Interviewer: A tryptophan sits on a helix at one end of our target, a THD domain-containing protein, and a 93-residue minibinder is modelled against that helix and the neighbouring strands.

The target sequence: HWEQLLQEQKPKQDKPAAHLTGADFSRTGKEGPLRWETKLGLAFLRGLSYWDGALVVAQPGYYYIYSKGLTGCLPITHGLYKRTASYPEEVELLVNRRSRCGRADGSQVWWDSSFLGGVVHLDVGDEVVVRMPGERVIQVHDGTRSYFGAFMV

The starting binder: SVEELLRRLVERALRILRARGDDRDENTVRVRGDDGREYILAIFVLERDASGRPVRYDVDVRLAGSRFILASLVVDVDDDLRVTDAEIFFPFS

Computed backbone of the complex, before any changes:
Amino acid sequence: HWEQLLQEQKPKQDKPAAHLTGADFSRTGKEGPLRWETKLGLAFLRGLSYWDGALVVAQPGYYYIYSKGLTGCLPITHGLYKRTASYPEEVELLVNRRSRCGRADGSQVWWDSSFLGGVVHLDVGDEVVVRMPGERVIQVHDGTRSYFGAFMV
Amino acid sequence: SVEELLRRLVERALRILRARGDDRDENTVRVRGDDGREYILAIFVLERDASGRPVRYDVDVRLAGSRFILASLVVDVDDDLRVTDAEIFFPFS
Repeated sequence: HWEQLLQEQKPKQDKPAAHLTGADFSRTGKEGPLRWETKLGLAFLRGLSYWDGALVVAQPGYYYIYSKGLTGCLPITHGLYKRTASYPEEVELLVNRRSRCGRADGSQVWWDSSFLGGVVHLDVGDEVVVRMPGERVIQVHDGTRSYFGAFMV
Repeated sequence: SVEELLRRLVERALRILRARGDDRDENTVRVRGDDGREYILAIFVLERDASGRPVRYDVDVRLAGSRFILASLVVDVDDDLRVTDAEIFFPFS
């Protein structure tokens, strides 16, 4: 397993893959999905497209989807959601709810990291987004420490 | 074990940062592992104790020259920069 992870940067040549890194999350707005960097640094897309926070599926199949969020000290919900033509509302795929920051005194500021990962089936035209609603989703230090990705299995 | 390799990478990186006297919350360190490979660790301070000393970190690990994050960790450390607890996430597993 470790040897496979240590192999060079190429996922399987003909399978869709994406890894997106944090952008200026301060501009995401109050309600929208997180928006991502798609080209600079560690980010790339292959066989998936990106639109307004969403990875957009062209090839149907099973995808490992994942996200890491780095956030400030408040209760958070970190989730991966699907938008699909057969449902009018977003479908919750994976969610992590954390309350580590339930301390109310406010005198100590700290950060937390949330990880999500799982395999889901995606159809052509499906979109996957990350939502991390709340006031402390961080770009302040280094947005690249947050990520969102998908790899066809 | 992979966990032991990762813990040693983190410990080596933190000792390098301490030796530099670098007090920033965000750092990137190049570290050679016991396997002879070179790794890049992106390190962010999650929590400090009452004296201002970092006690908990977020760490992303990749091979030097690679775009793929091999692992993300949250680690607790003691005053000697020994990792006392670790949560490890493998984004491609």

Designer: The structures and binding effects here are all computed, and only experiments could confirm them.

Interviewer: How is binding affected by the binder substitutions Leu46→Pro + Ser72→Glu?

Designer: Very negatively, by prediction, and no reliable bound structure emerges. Binder Leu46, on strand 2, shares a backbone hydrogen bond with target Trp111, while Ser72, on strand 4, hydrogen-bonds to target Tyr147 beside Phe115. Proline may disrupt the strand pairing, and glutamate may bury a charge among aromatic rings.

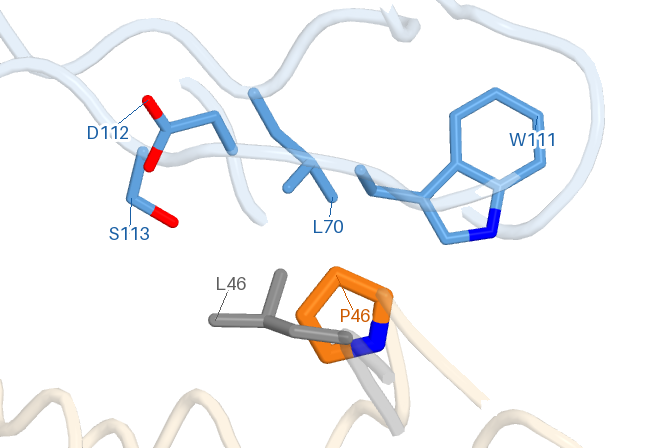
Leu46→Pro is overlaid on the earlier pose near target Trp111 and Asp112, with the old side chain gray, the new one orange and target residues blue. In every panel, a dashed line is a polar contact in that particular model; the text counts only contacts that most of the models share.

Interviewer: Does Asp60→Tyr + Arg62→Leu bind more tightly or more loosely than the running best, still the starting design?

Designer: Far more loosely, the prediction says, with no dependable placement. On binder strand 3, Asp60 forms a salt bridge with target Lys68, and Arg62 has no lasting contact. Tyrosine may be too bulky there, though the two effects cannot be separated.

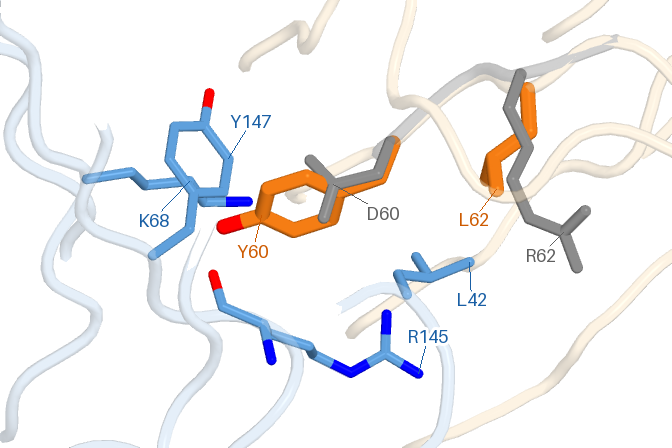
Asp60→Tyr + Arg62→Leu is overlaid on the earlier pose near target Lys68, Arg145 and Tyr147.

Interviewer: Does Phe44→Leu + Ile69→Ala retain less affinity?

Designer: No, its predicted affinity is about the same, so the starting design stays. On binder strand 2, leucine keeps the packing against target Leu70 and Trp111 but gives up His141 and Arg145. In the binder loop, alanine loses isoleucine's contacts with target Leu42 and Tyr147. These seem dispensable here, perhaps offset by gains such as binder Tyr39 meeting target Trp2.

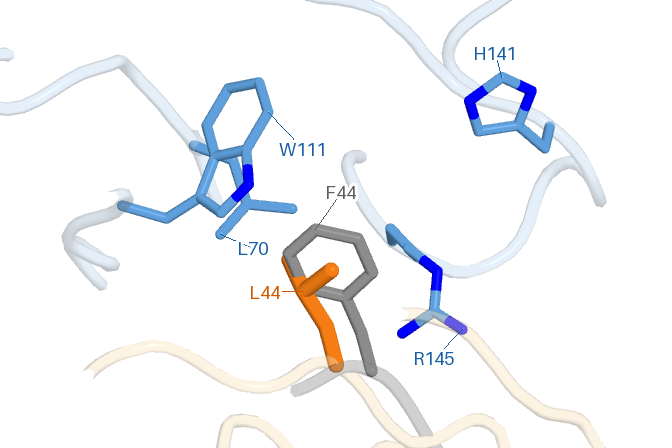
Phe44→Leu is shown with target Leu70, Trp111, His141 and Arg145.

Interviewer: Is Phe44→Trp + Ile69→Val likely to harm binding?

Designer: Yes, the expected harm is large. Tryptophan still meets target Leu70, Trp111 and Arg145, and valine keeps target Tyr147, but binder Ser72 leaves target Phe115. Since even alanine is tolerated at position 69 in the previous step, I suspect the larger ring shifts the fit.

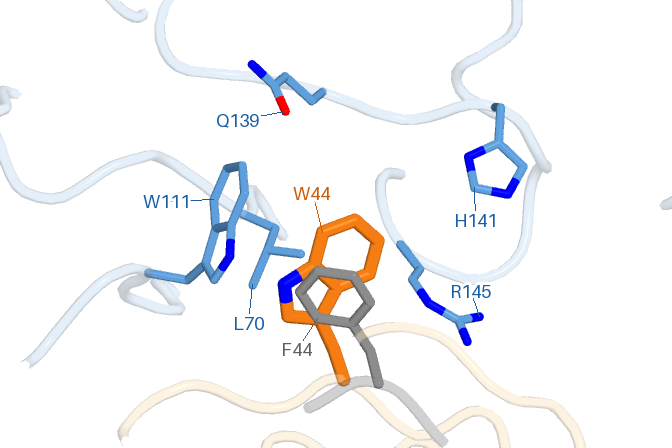
Phe44→Trp is shown with target Leu70, Trp111 and Arg145.

Interviewer: How does Leu5→Val + Leu63→Val compare with the running best?

Designer: It outperforms it in predicted affinity and becomes the running best. Val5, on binder helix 1, still rests against target Trp2, while Val63, on strand 3, only grazes the target's Leu6, where leucine packs. Binder Leu9 now reaches target Trp2, and binder Val2 adds target His1 and Leu5. Smaller side chains may let the helices settle together, but neither substitution earns the credit alone.

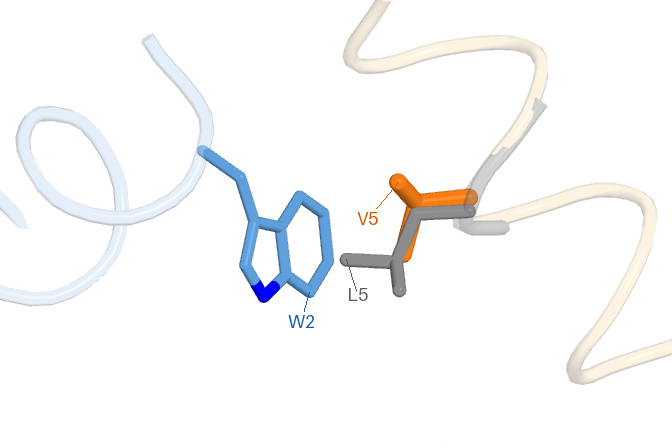
Leu5→Val is shown with target Trp2.

Interviewer: From that design, what does Phe44→Val + Leu70→Arg do to binding?

Designer: It is predicted to weaken it greatly. Binder Leu70, on strand 4, nestles among target Trp2, Leu5, Leu6 and Gln9, and arginine keeps only Leu6. Valine at 44 loses target Trp111. A charge probably suits that greasy helix face poorly, and valine may be too short.

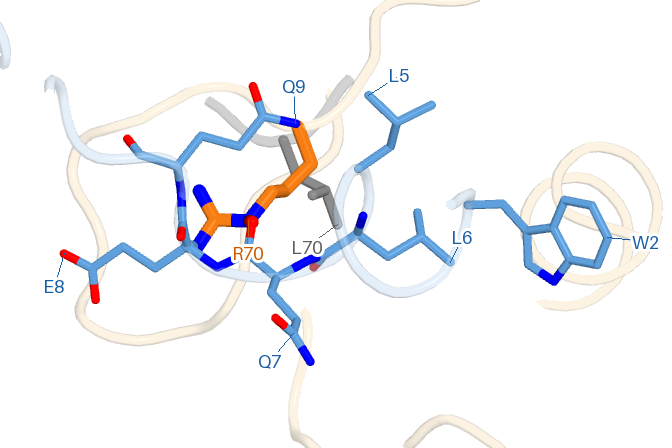
Leu70→Arg is shown with target Trp2, Leu5, Leu6 and Gln9.

Interviewer: Is binding tighter or looser with Glu47→Asp + Phe92→Arg?

Designer: Much looser, as modelled, with no convincing complex. Binder Glu47, on strand 2, forms salt bridges with target Arg100 and Arg103, and loop residue Phe92 lies against target Gln9, His19 and Phe151. Aspartate's shorter reach or the loss of the aromatic ring could be responsible.

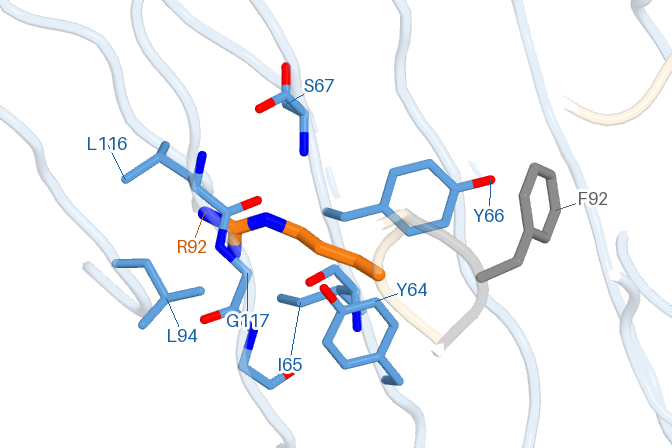
Phe92→Arg is overlaid on the earlier pose near target Tyr64, Tyr66 and Leu116.

Interviewer: Does Leu70→Glu + Phe90→Val retain less affinity?

Designer: Yes, its computed affinity is lower. Glutamate abandons leucine's packing on the target helix. In the binder's last loop, Phe90 touches target Leu5, whereas valine merely brushes target Tyr64. Both remove nonpolar contact with that helix, a plausible cause.

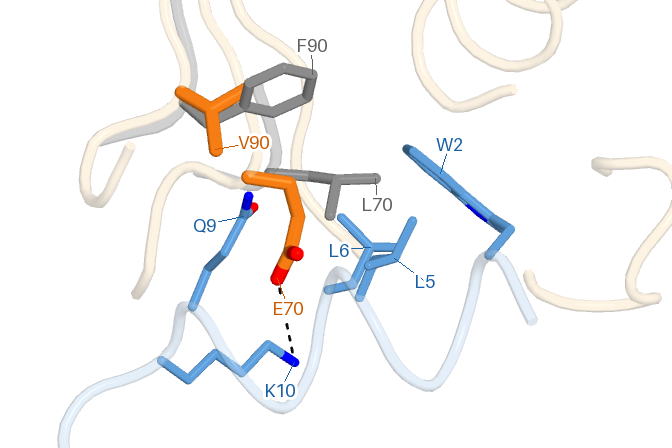
Leu70→Glu + Phe90→Val is shown with target Trp2, Leu5, Leu6 and Gln9.

Interviewer: Is Ala42→Glu + Phe44→Ile likely to be harmful?

Designer: No, it is predicted to be about neutral, and it isn't carried forward. On binder strand 2, Glu42 gains packing and a backbone hydrogen bond with target Arg145, which alanine hardly reaches. Ile44 keeps that arginine but trades target Leu70 and Trp111 for His141. Gains and losses may cancel.

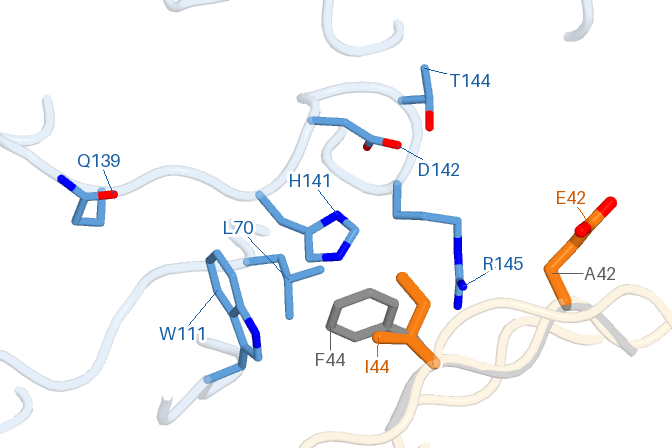
Ala42→Glu + Phe44→Ile is shown with target Trp111, His141 and Arg145.

Interviewer: How does Glu26→Arg + Phe90→Val measure up to the running best?

Designer: It falls far short in predicted affinity. Binder Glu26, on strand 1, hydrogen-bonds to target His141 and pairs with Arg145. Arginine pairs with target Glu37 instead, and Val90 loses target Leu5. Repulsion from Arg145 may compound the missing ring.

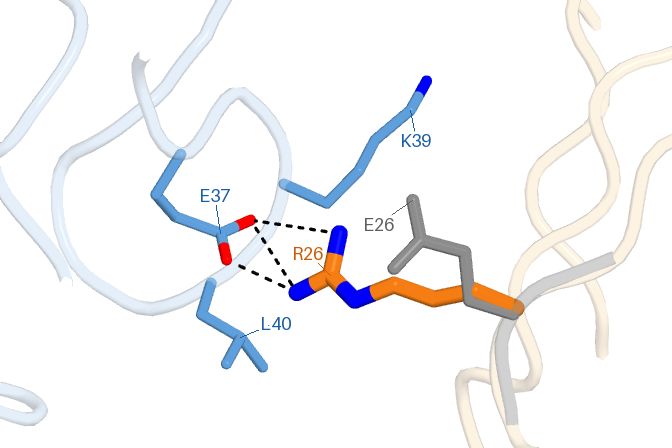
Glu26→Arg is shown near target Glu37, Lys39 and Leu40, with the old binder overlaid on the new pose.

Interviewer: How is binding affected by Glu26→Tyr + Asp58→Gln?

Designer: Very negatively in the prediction, which leaves the binder's position uncertain. Binder Asp58, on strand 3, has a salt bridge to target Lys68 and a hydrogen bond to Ser113. Neutral glutamine cannot keep that bridge, and tyrosine may crowd target His141 and Arg145. Either could matter.

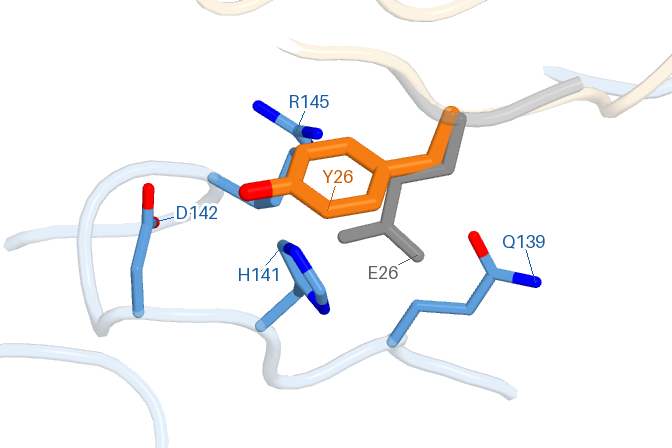
Glu26→Tyr is overlaid on the earlier pose near target His141, Asp142 and Arg145.

Interviewer: Does Asp60→Leu + Phe68→Val bind more tightly or more loosely?

Designer: Far more loosely, by computation, without a trustworthy bound arrangement. Binder loop residue Phe68 spreads across target Lys10, Pro11 and Phe44, a surface valine probably cannot cover. Leucine also replaces an acid with nonpolar bulk beside target Lys68.

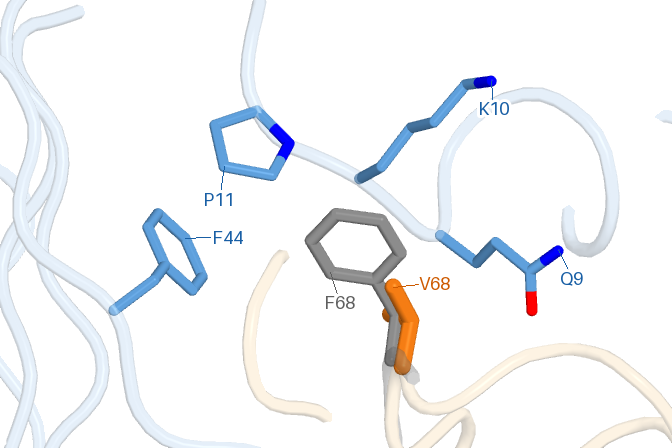
Phe68→Val is overlaid on the earlier pose near target Lys10, Pro11 and Phe44.

Interviewer: Does Arg56→His + Pro91→Gln keep less affinity than the running best?

Designer: Yes, it is expected to keep less. Histidine, on binder strand 3, removes a like-charge approach to target Arg98 and Arg100. In the last loop, glutamine keeps proline's contact with target Tyr66 and hydrogen-bonds to Gln9 and Tyr147. However, binder Glu87, Phe89 and Phe92 lose contacts, so proline's rigidity may help organize that stretch.

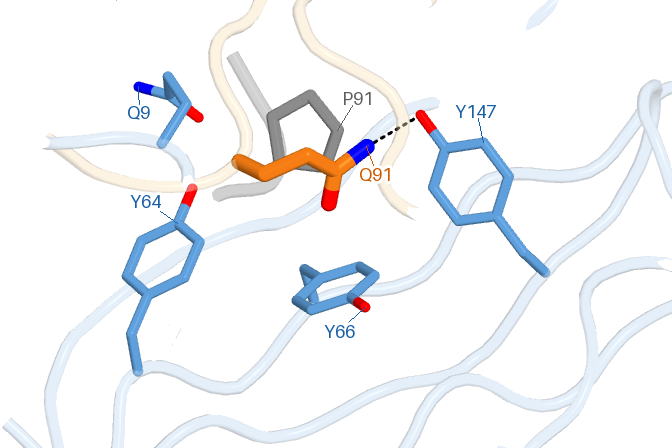
Pro91→Gln is shown with target Gln9, Tyr66 and Tyr147.

Interviewer: Is Glu26→Arg + Phe92→Leu likely to hurt?

Designer: Yes, predicted binding drops sharply, and no credible complex forms. Arginine again replaces the acidic partner of target Arg145, while leucine removes the ring lying against target His19 and Phe151. Both are plausible causes.

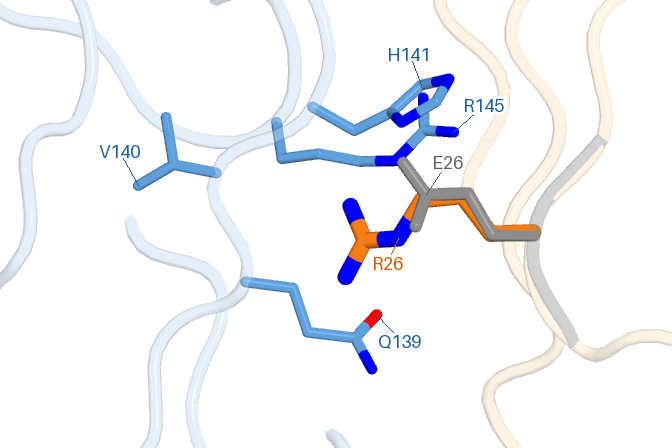
Glu26→Arg is overlaid on the earlier pose near target His141 and Arg145.

Interviewer: How does Glu26→Ala + Asp60→Ala compare?

Designer: It outperforms the running best in predicted affinity and takes its place. The salt bridges to target Arg145 and Lys68 both go, so evidently neither is required. Binder Ala26 just skims Arg145, binder Ala60 and Ala42 settle against target Thr144, and binder Phe44 gains target Ile138. Small side chains may allow a closer fit, consistent with the setbacks involving bulkier ones at both positions.

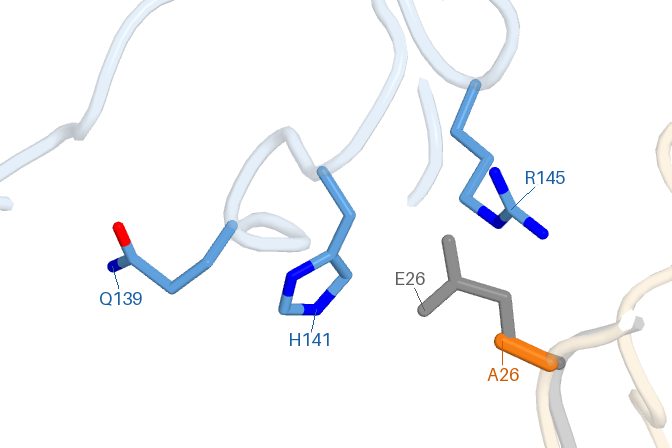
Glu26→Ala is shown with target Gln139, His141 and Arg145.

Interviewer: With those alanines in place, how does Tyr39→Phe + Phe90→Lys affect binding?

Designer: Very negatively, as computed, with no reliable placement. Binder Tyr39, on strand 2, both touches and hydrogen-bonds to target Trp2, and phenylalanine lacks its hydroxyl. Lysine puts a charge where Phe90 meets target Leu5. Either could loosen the hold on the target helix.

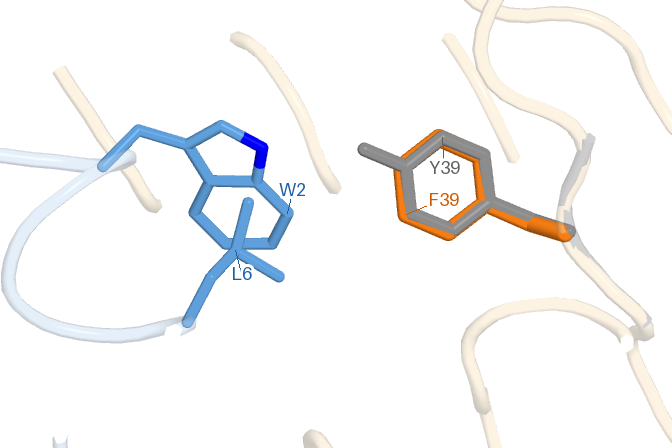
Tyr39→Phe is overlaid on the earlier pose near target Trp2 and Leu6.

Interviewer: Is Ile69→Ala + Phe90→Ala tighter or looser?

Designer: Far looser, by prediction, with the bound structure unresolved. Binder Ile69 contacts target Leu42, Thr144 and Tyr147, and binder Phe90 contacts target Leu5. Ile69→Ala is tolerated in an earlier step, which points toward Phe90, although the surrounding design differs.

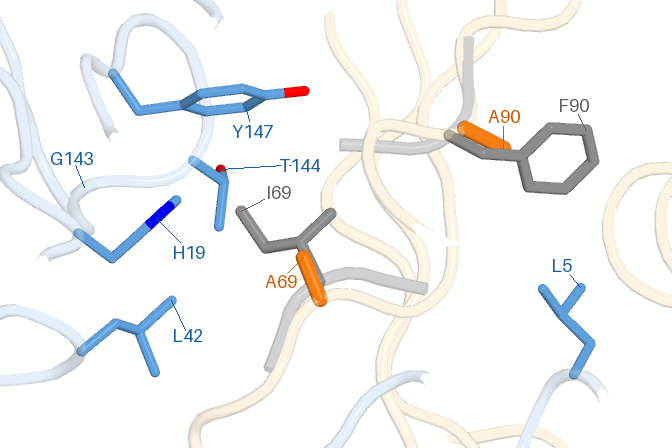
Ile69→Ala + Phe90→Ala is overlaid on the earlier pose near target Leu5, Leu42, Thr144 and Tyr147.

Interviewer: Which design is best overall?

Designer: The one carrying Leu5→Val + Glu26→Ala + Asp60→Ala + Leu63→Val. It is predicted to bind far better than the start, with a confidently modelled interface.

Its sequence: SVEEVLRRLVERALRILRARGDDRDANTVRVRGDDGREYILAIFVLERDASGRPVRYDVAVRVAGSRFILASLVVDVDDDLRVTDAEIFFPFS

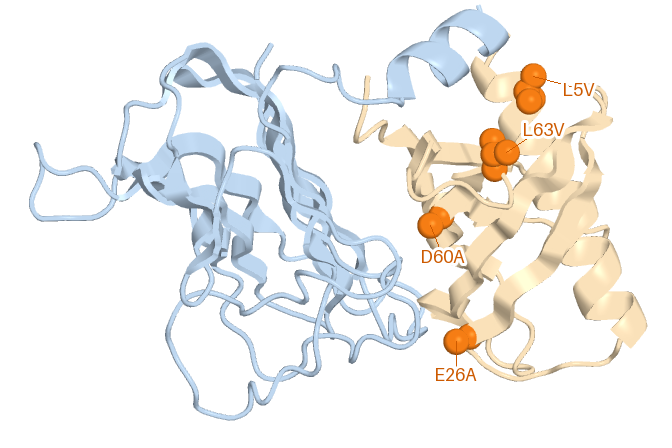
The final complex shows the target in pale blue, the binder in pale orange and side chains differing from the start as orange spheres.

Interviewer: What does this target want from a binder?

Designer: The substitutions come in pairs, so single-position preferences are inferences. The predictions favor nonpolar cover for target Trp2, Leu5 and Leu6, supplied by binder Val2, Val5, Leu70 and Phe90, with Tyr39 adding a hydrogen bond and a compact valine at 63. They also favor aromatic rings at binder 68 and 92, and proline at 91 against target Tyr66 and Tyr147.

Along the binder's strands, they favor Leu46 pairing its backbone with target Trp111, Glu47 facing target Arg103, Asp58 facing target Lys68, and a small polar Ser72 beside target Tyr147. Binder position 44 accepts phenylalanine, leucine or isoleucine, while 26 and 60 fare best as alanines.

They disfavor bulk at binder 26 and 60, tryptophan at 44, proline at 46, charge at 70, 72, 90 or 92, and losing the rings of the binder's loops. In these models, a close fit can be worth more than a salt bridge.